# Nanobody substitutions against adenosylcobinamide kinase

This site on bacterial adenosylcobinamide kinase mixes nonpolar side chains with acidic and basic ones across helices and loops. A binder has to cover the greasy surface without burying nearby charges unpaired.

Target sequence: MDEEKKGKIVLVTGGARSGKSTFAEKLVAESGKKIAYIATSQIFDEEMRFRVALHRKRRPADWQTYEAPFDAQRAIEAAAQQHDAILFDCITIYLSNILCQLEEQELDKPEQIYQLTRQKISQLITAAEEAAAQGAVVVFVTNEVGAGIVPENKLSRLYRDISGLANQQLAKAAADVYAVIAGIPVNIKALA

Starting nanobody: QVQLVETGGGLVQAGGSLRLSCAASGSIFSINTMGWFRQAPGKEREFVATIWSFRNRTYYADSVKGRFTISRDNGKNMVYLQMHSLKPEDTAIYYCAAAEDPFAVSLEEFYYWGQGTQVTVSS

Predicted complex (target, then binder):
């Protein structure tokens, strides 16, 4: 009997200090034996280089890191060939990288940015679906987008909008969506 | 664990200037936004200024725009609030805050807070 398991896409969301990163790390460690970590932070200067290096030291040494601040679907594709669990850390920073590449005038065209976001997230989802078909568990980490006072700042509003759109798009594709609140993960898609 | 320590508060006459400093230490890898909030007696904590990793762009509350300047020294993990033309209504406890959200502005987006430093502006 063939016991090869089908993989899946998982989305993990939560606020800062919610424990979402700890849960996501635990989830990938429990989901596979060969774990890939896809890092989305850019290294702009020596301080960021030190911060990234310190963050890496906190991961188990046998996790393979892929540096992918852009075009991260290619990292997912590559990781899936040798790994059965993939942690994408994180959608929040990946979206900010996209905005960082735009000229100031382009930031005034929100519909084009919404479309760009949809395209970039679709690329990640397609790669993750192929990885899942090969048996990998792909875990995306993202932030909960606050529903409080709407910022008057145009850029902060734009970022909240594309984060919300990306999270909805990913949640639709994911088999499981966890909200982590006060360190407690709840599979909110299972409740739907 | 992130620690934020404010310095530079004190008593100043109206029209005067102060410079607040905030040092960030600990597990600061995930910090992408730093900012300042203030709380006057009997009032809710309110936004003052934020500085984002995105091109070090800044955003200010209308009440302080043109009088306050937020800046960052990334090499020392320091954020400053230079305050000029201070008014009695600027009297408050000033809090340094930090967020993982790279474009944070709203109070609920900041999860790391200092203990606060008192600024008192006498008439």
């Amino acid at each position: 009997m063939d016991e090869e398991k089908k993989g899946k896409i998982v989305l993990v969301t939560g606020g800062a200090r919610s424990g979402k990163s700890t849960f996501a790390e635990k989830l990938v460690a429990e989901s596979g034996k060969k774990i890939a970590y896809i890092a989305t932070s850019q290294i702009f200067d020596e301080e960021m280089r030190f911060r990234v290096a310190l963050h890496r030291k906190r991961r188990p040494a046998d996790w393979q890191t892929y540096e992918a601040p852009f075009d991260a679907q290619r990292a997912i594709e590559a990781a899936a060939q040798q790994h059965d669990a993939i942690l994408f850390d994180c959608i929040t920073i990946y979206l900010s990288n996209i905005l960082c590449q735009l000229e100031e005038q382009e930031l005034d065209k929100p519909e084009q940015i919404y479309q760009l976001t949809r395209q970039k997230i679709s690329q990640l989802i397609t790669a993750a679906e192929e990885a899942a078909a090969q048996g990998a568990v792909v875990v995306f980490v993202t932030n909960e987008v606050g529903a409080g006072i709407v910022p008057e700042n145009k850029l902060s509003r734009l970022y909240r909008d594309i984060s919300g759109l990306a999270n909805q798009q990913l949640a639709k594709a994911a088999a499981d969506v966890y909200a982590v609140i006060a360190g407690i993960p709840v599979n909110i898609k299972a409740l739907a | 664990q992130v620690q934020l320590v404010e310095t530079g508060g004190g008593l100043v006459q109206a029209g005067g200037s102060l410079r607040l400093s905030c040092a960030a230490s600990g597990s600061i890898f995930s910090i992408n936004t730093m900012g300042w909030f203030r709380q006057a007696p009997g009032k809710e904590r309110e936004f003052v200024a934020t500085i984002w990793s995105f091109r070090n762009r800044t955003y200010y509350a209308d009440s302080v725009k043109g009088r306050f300047t937020i800046s960052r020294d990334n090499g020392k993990n320091m954020v400053y609030l230079q305050m000029h033309s201070l008014k009695p209504e600027d009297t408050a406890i000033y809090y340094c805050a930090a967020a993982e959200d790279p474009f944070a502005v709203s109070l609920e987006e900041f999860y790391y807070w200092g203990q606060g430093t008192q600024v008192t502006v006498s008439s």

All structures and outcomes here came from computational prediction, and none was confirmed by experiment. Numbering is sequential along each chain and follows no antibody scheme. Substitutions are always in the binder, and "the template" means the best design at the time.

(1) With N32Y/W52Y/S53K, the nanobody was predicted to bind more tightly than the starting design. In CDR1, N32 had only grazed target I93, whereas the longer Y32 lay against it and hydrogen-bonded to target S41. In CDR2, Y52 traded the tryptophan's packing against target N153 and L155 for a hydrogen bond to N153, and K53 reached target M48 where serine had made no steady contact. Binder E109 gained a salt bridge to target R160, while binder E100 lost one to target K20. Added reach may have helped, and this mutant became the template.

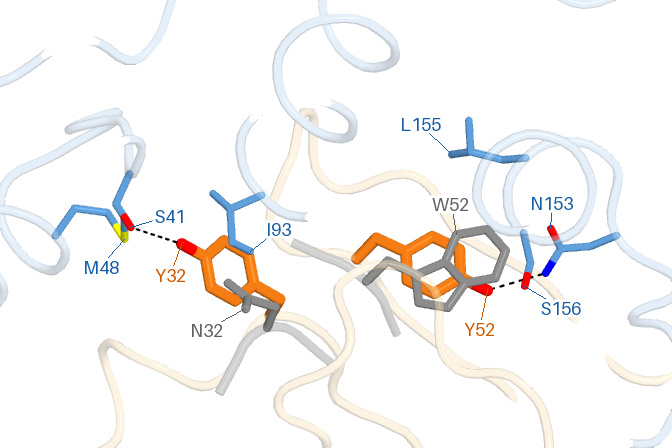
W52Y and N32Y are shown with old side chains gray, new ones orange, and target residues, including S41, I93 and N153, blue. Throughout, dashed lines are the polar contacts of just the one model drawn; the discussion ignores those that don't recur across predictions.

(2) The predicted consequence of F29I/R55N/E100D was weakened binding. Residue 29 moved from target H55 to M48, R51 and V52. Binder R55 had hydrogen-bonded to the backbone of target C100 and paired with target E103, but the short, neutral asparagine merely rested against C100, a plausible source of the loss. Binder residue 100 skimmed target A16 and R17 in either form.

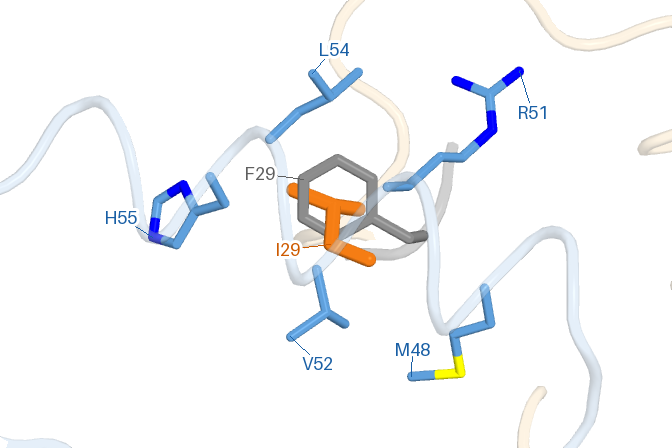
F29I is shown with target M48, R51, V52 and H55.

(3) Modelling placed F29V/F103W about level with the template, which was retained. V29 kept the contact with target H55 and added R51. In CDR3, F103 had nestled among target S96, L99, L155, S156 and Y159. Tryptophan exchanged L99 for C100, hydrogen-bonded to S96 and kept the backbone bond to S156, suggesting that this pocket had room for a larger ring.

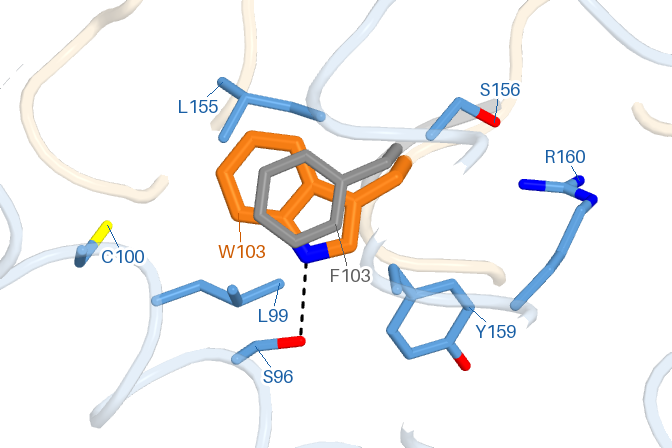
F103W is shown with target S96, L99, C100, L155, S156 and Y159.

(4) As a variant of the template, F29L/Y59Q/P102Y/Y112L was a weaker predicted binder. It could not be placed reliably, so its contacts were unknown. In the template, F29 had touched target H55, Y59 had touched target N153, and Y112 had hydrogen-bonded to target R17. P102 in CDR3 had fitted against target I93, S96 and Y159, where tyrosine may have been too bulky.

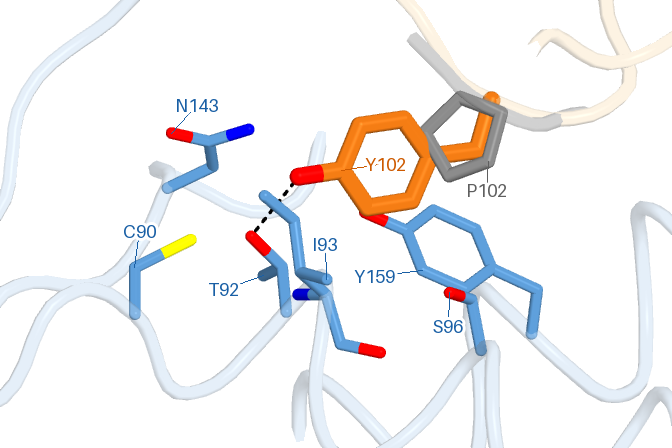
P102Y is shown with target T92, I93, S96 and Y159.

(5) With Y59E/P102R, the nanobody was predicted to bind far more loosely, and no dependable arrangement emerged. Charged side chains replaced the tyrosine against target N153 and the proline against target I93, S96 and Y159. Burying a charge or freeing the loop from proline's restraint could each have been costly.

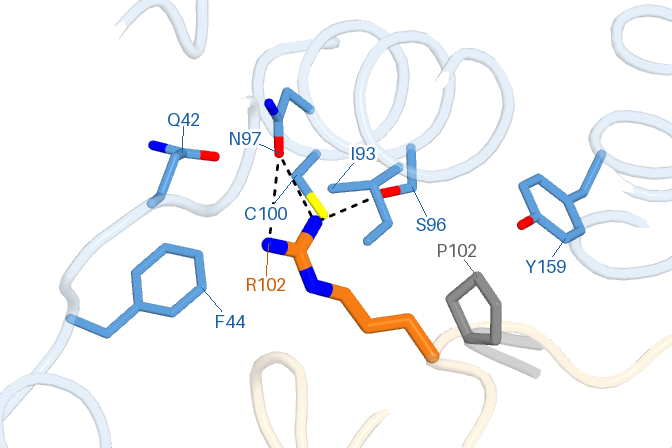
P102R is shown with target F44, I93, S96 and Y159.

(6) The computed consequence of R55L/F103G was greatly weakened binding, with the binder's placement uncertain. Leucine could not reproduce the polar links from R55 to target C100 and E103. Glycine removed the ring lying among target L99, L155 and Y159, probably sacrificing much nonpolar burial.

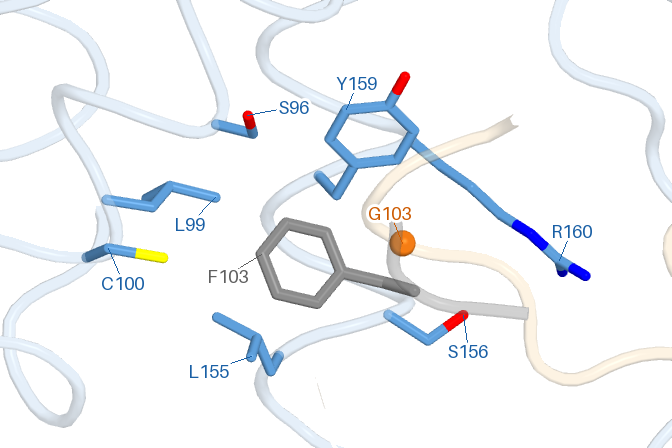
F103G is shown with target L99, L155, S156 and Y159.

(7) Prediction put F29S/Y59G below the template and gave no trustworthy geometry. The rings that had covered target H55 and N153 were both gone, and serine and glycine presumably offered too little surface to replace them.

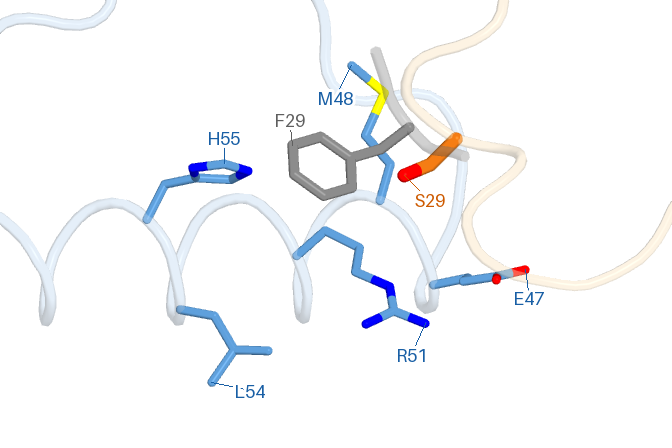
F29S is shown with target M48, R51 and H55.

(8) The D101H/F103Y mutant was expected to be a weaker binder than the template. H101 in CDR3 leaned on target Y159 as aspartate had. Y103 kept most of the phenylalanine's contacts, including the backbone bond to target S156, but no longer packed against that serine. Binder Y52, R57 and V105 gained contacts, so the contacts alone did not explain the decline.

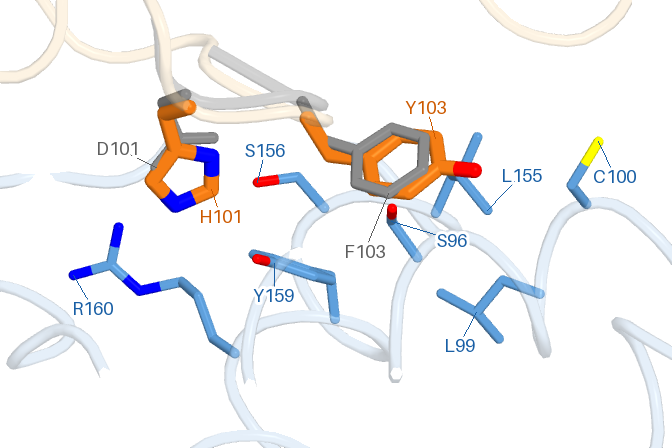
F103Y and D101H are shown with target S96, L155, S156 and Y159.

(9) Carrying Y52F/K53S/F54V/D101N, the nanobody was modelled as binding much more loosely, without a reliable complex. CDR2 lost the hydroxyl of Y52, which had bonded to target N153, the lysine that had reached target M48, and the ring against target F44 and C100. Residue 101, previously beside target Y159, lost its charge. Trimming adjacent CDR2 residues together may have undermined that loop's hold.

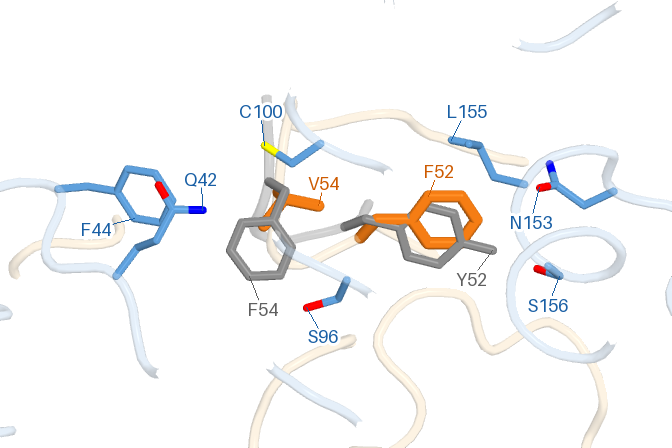
F54V and Y52F are shown with target F44, C100 and N153.

(10) F29H/Y32I/K53R/Y59F weakened predicted binding and left the new contacts unresolved. The original residues had met target H55, I93, M48 and N153, respectively. Isoleucine also could not supply the hydrogen bond from binder Y32 to target S41, though no single substitution could be blamed.

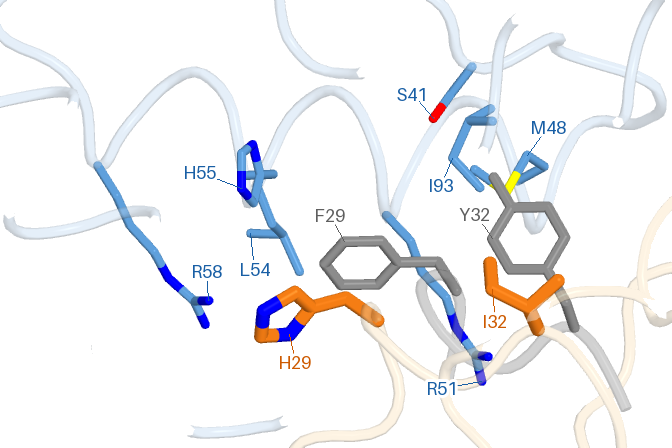
F29H and Y32I are shown with target S41, M48, H55 and I93.

(11) Modelling placed I28T/F29Y/M34S/F54I above the template. Y29 hydrogen-bonded to target H55 and spread over R51 and V52 on the same helix, a surface apparently suited to a ring with a polar tip. I54 kept target C100 and exchanged F44 for S96. T28 only brushed target R51, and residue 34 made no steady contact before or after. Binder R55 gained a hydrogen bond to the backbone of target L99, a salt bridge to E104 and packing against L155. All four substitutions were carried forward.

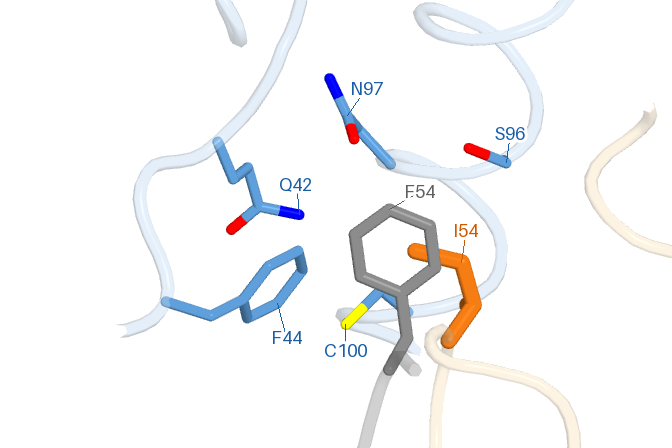
F54I is shown with target F44, S96 and C100.

(12) As a variant of the new template, Y32A/Y59R/V105L was a far weaker predicted binder, with no credible placement. Alanine removed the ring against target I93. Binder Y59 had lain along target E152 and N153 and hydrogen-bonded to N153 and the L155 backbone, a fit that flexible arginine may not have matched. Leucine added bulk where binder V105 had met target V150.

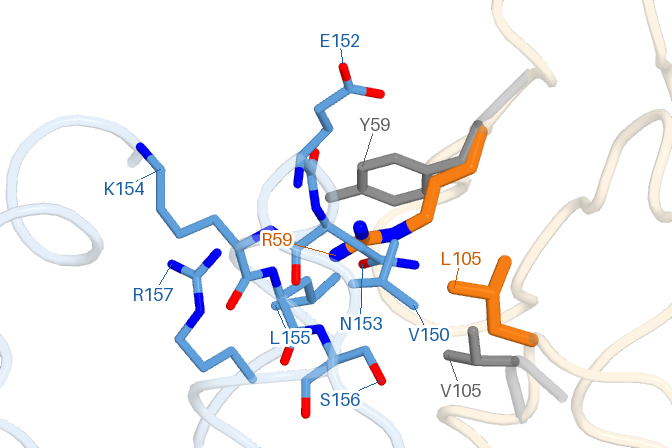
V105L and Y59R are laid onto the earlier design's pose beside target V150, E152, N153 and L155.

(13) With Y32F/Y59F/E109Y, predicted binding was looser. F32 kept target I93 and added M48, while F59 kept its packing but lost its hydrogen bonds to target N153 and L155. In CDR3, Y109 rested against target R160 in place of a salt bridge, and binder D101 paired with that arginine instead. Binder R57 and V105 also lost packing. Giving up polar partners may have outweighed the gains.

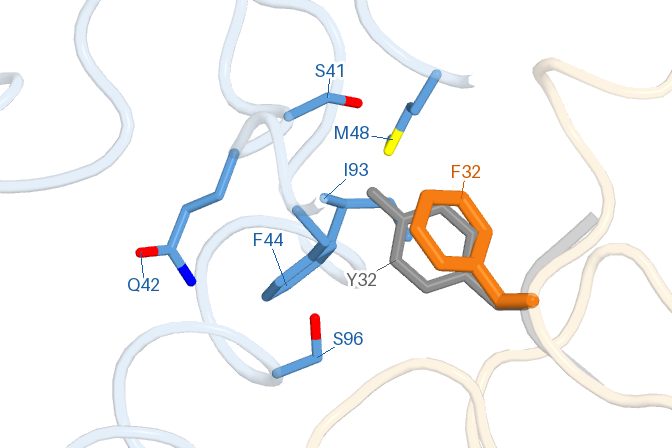
Y32F is shown with target S41, M48 and I93.

(14) The modelled consequence of G26Y/Y32Q/P102Q was sharply weakened binding, with no well-defined complex. G26 in CDR1 had scarcely reached target R51. Binder Y32 and P102 had both covered target I93, and the proline had also met T92, S96 and Y159. Flexible, polar glutamines probably suited this patch poorly.

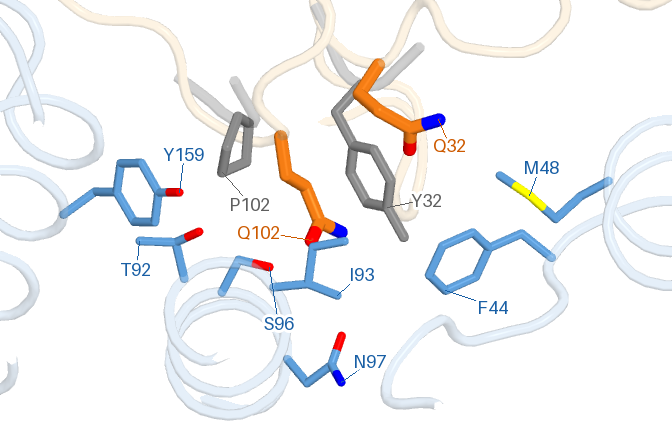
P102Q and Y32Q are shown with target T92, I93, S96 and Y159.

(15) Prediction ranked D101L/Y111D above the template. D101 had made only glancing contact with target N143 and Y159, whereas leucine settled against Y159, plausibly a better match for an aromatic ring. Further along CDR3, D111 kept target A16 and replaced packing against R17 with a backbone hydrogen bond. Its charge may have suited that arginine, although no salt bridge appeared. Binder Y59 lost its hydrogen bond to target N153, and V105 lost contact with target V150. This mutant became the template.

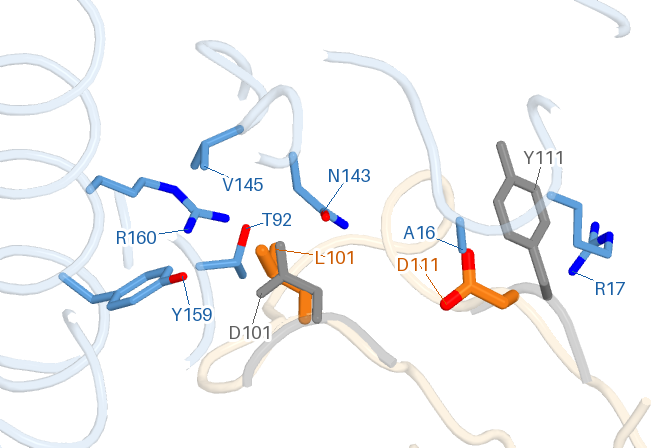
D101L and Y111D are shown with target A16, R17, N143 and Y159.

(16) As a variant of that template, R57Y/L107R was a weaker predicted binder. In CDR2, Y57 kept target L155 and added target L107, but the salt bridge to target E104 became a hydrogen bond. Binder residue 107 had no steady contact in either form. The lost charge pair seemed the likelier cause, though an indirect effect on CDR3 remained possible.

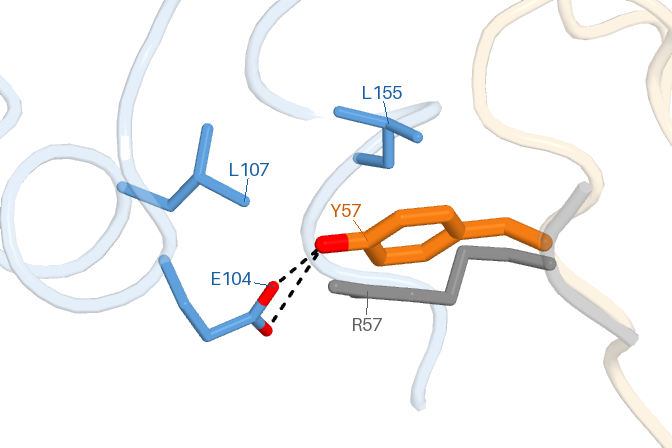
R57Y is shown with target E104, L107 and L155.

## Final design and target preferences

Mutant 15 was the best overall, combining I28T/F29Y/N32Y/M34S/W52Y/S53K/F54I/D101L/Y111D. It was predicted to bind far better than the start, with moderate confidence in its interface.

Final sequence: QVQLVETGGGLVQAGGSLRLSCAASGSTYSIYTSGWFRQAPGKEREFVATIYKIRNRTYYADSVKGRFTISRDNGKNMVYLQMHSLKPEDTAIYYCAAAELPFAVSLEEFDYWGQGTQVTVSS

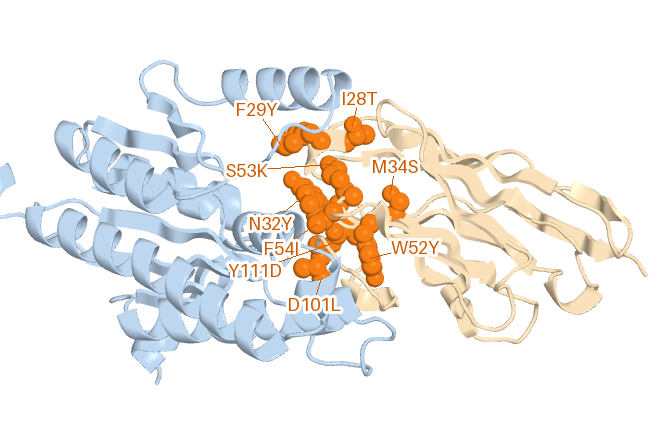
The final complex is shown with the target pale blue, the binder pale orange and side chains that differ from the start as orange spheres.

Every mutant combined substitutions, so preferences at single positions are inferences. The predictions favored a nonpolar CDR3 segment, L101, P102 and F103, around target Y159, with tryptophan apparently tolerated at binder position 103. In CDR1 they favored Y29 against target R51, V52 and H55, and Y32 against target I93. In CDR2 they favored nonpolar I54 beside target C100, and Y52 and Y59 at target N153.

Around this core, the predictions favored complementary charges: binder R55 and R57 for target E104, binder E109 for target R160, and perhaps binder D111 near target R17. The binder changes to avoid, seen only in mutants with weaker predicted binding, were replacing P102 or Y59, exchanging Y32 for another residue, putting glycine or tyrosine at 103, and removing the charge at 55, 57 or 109.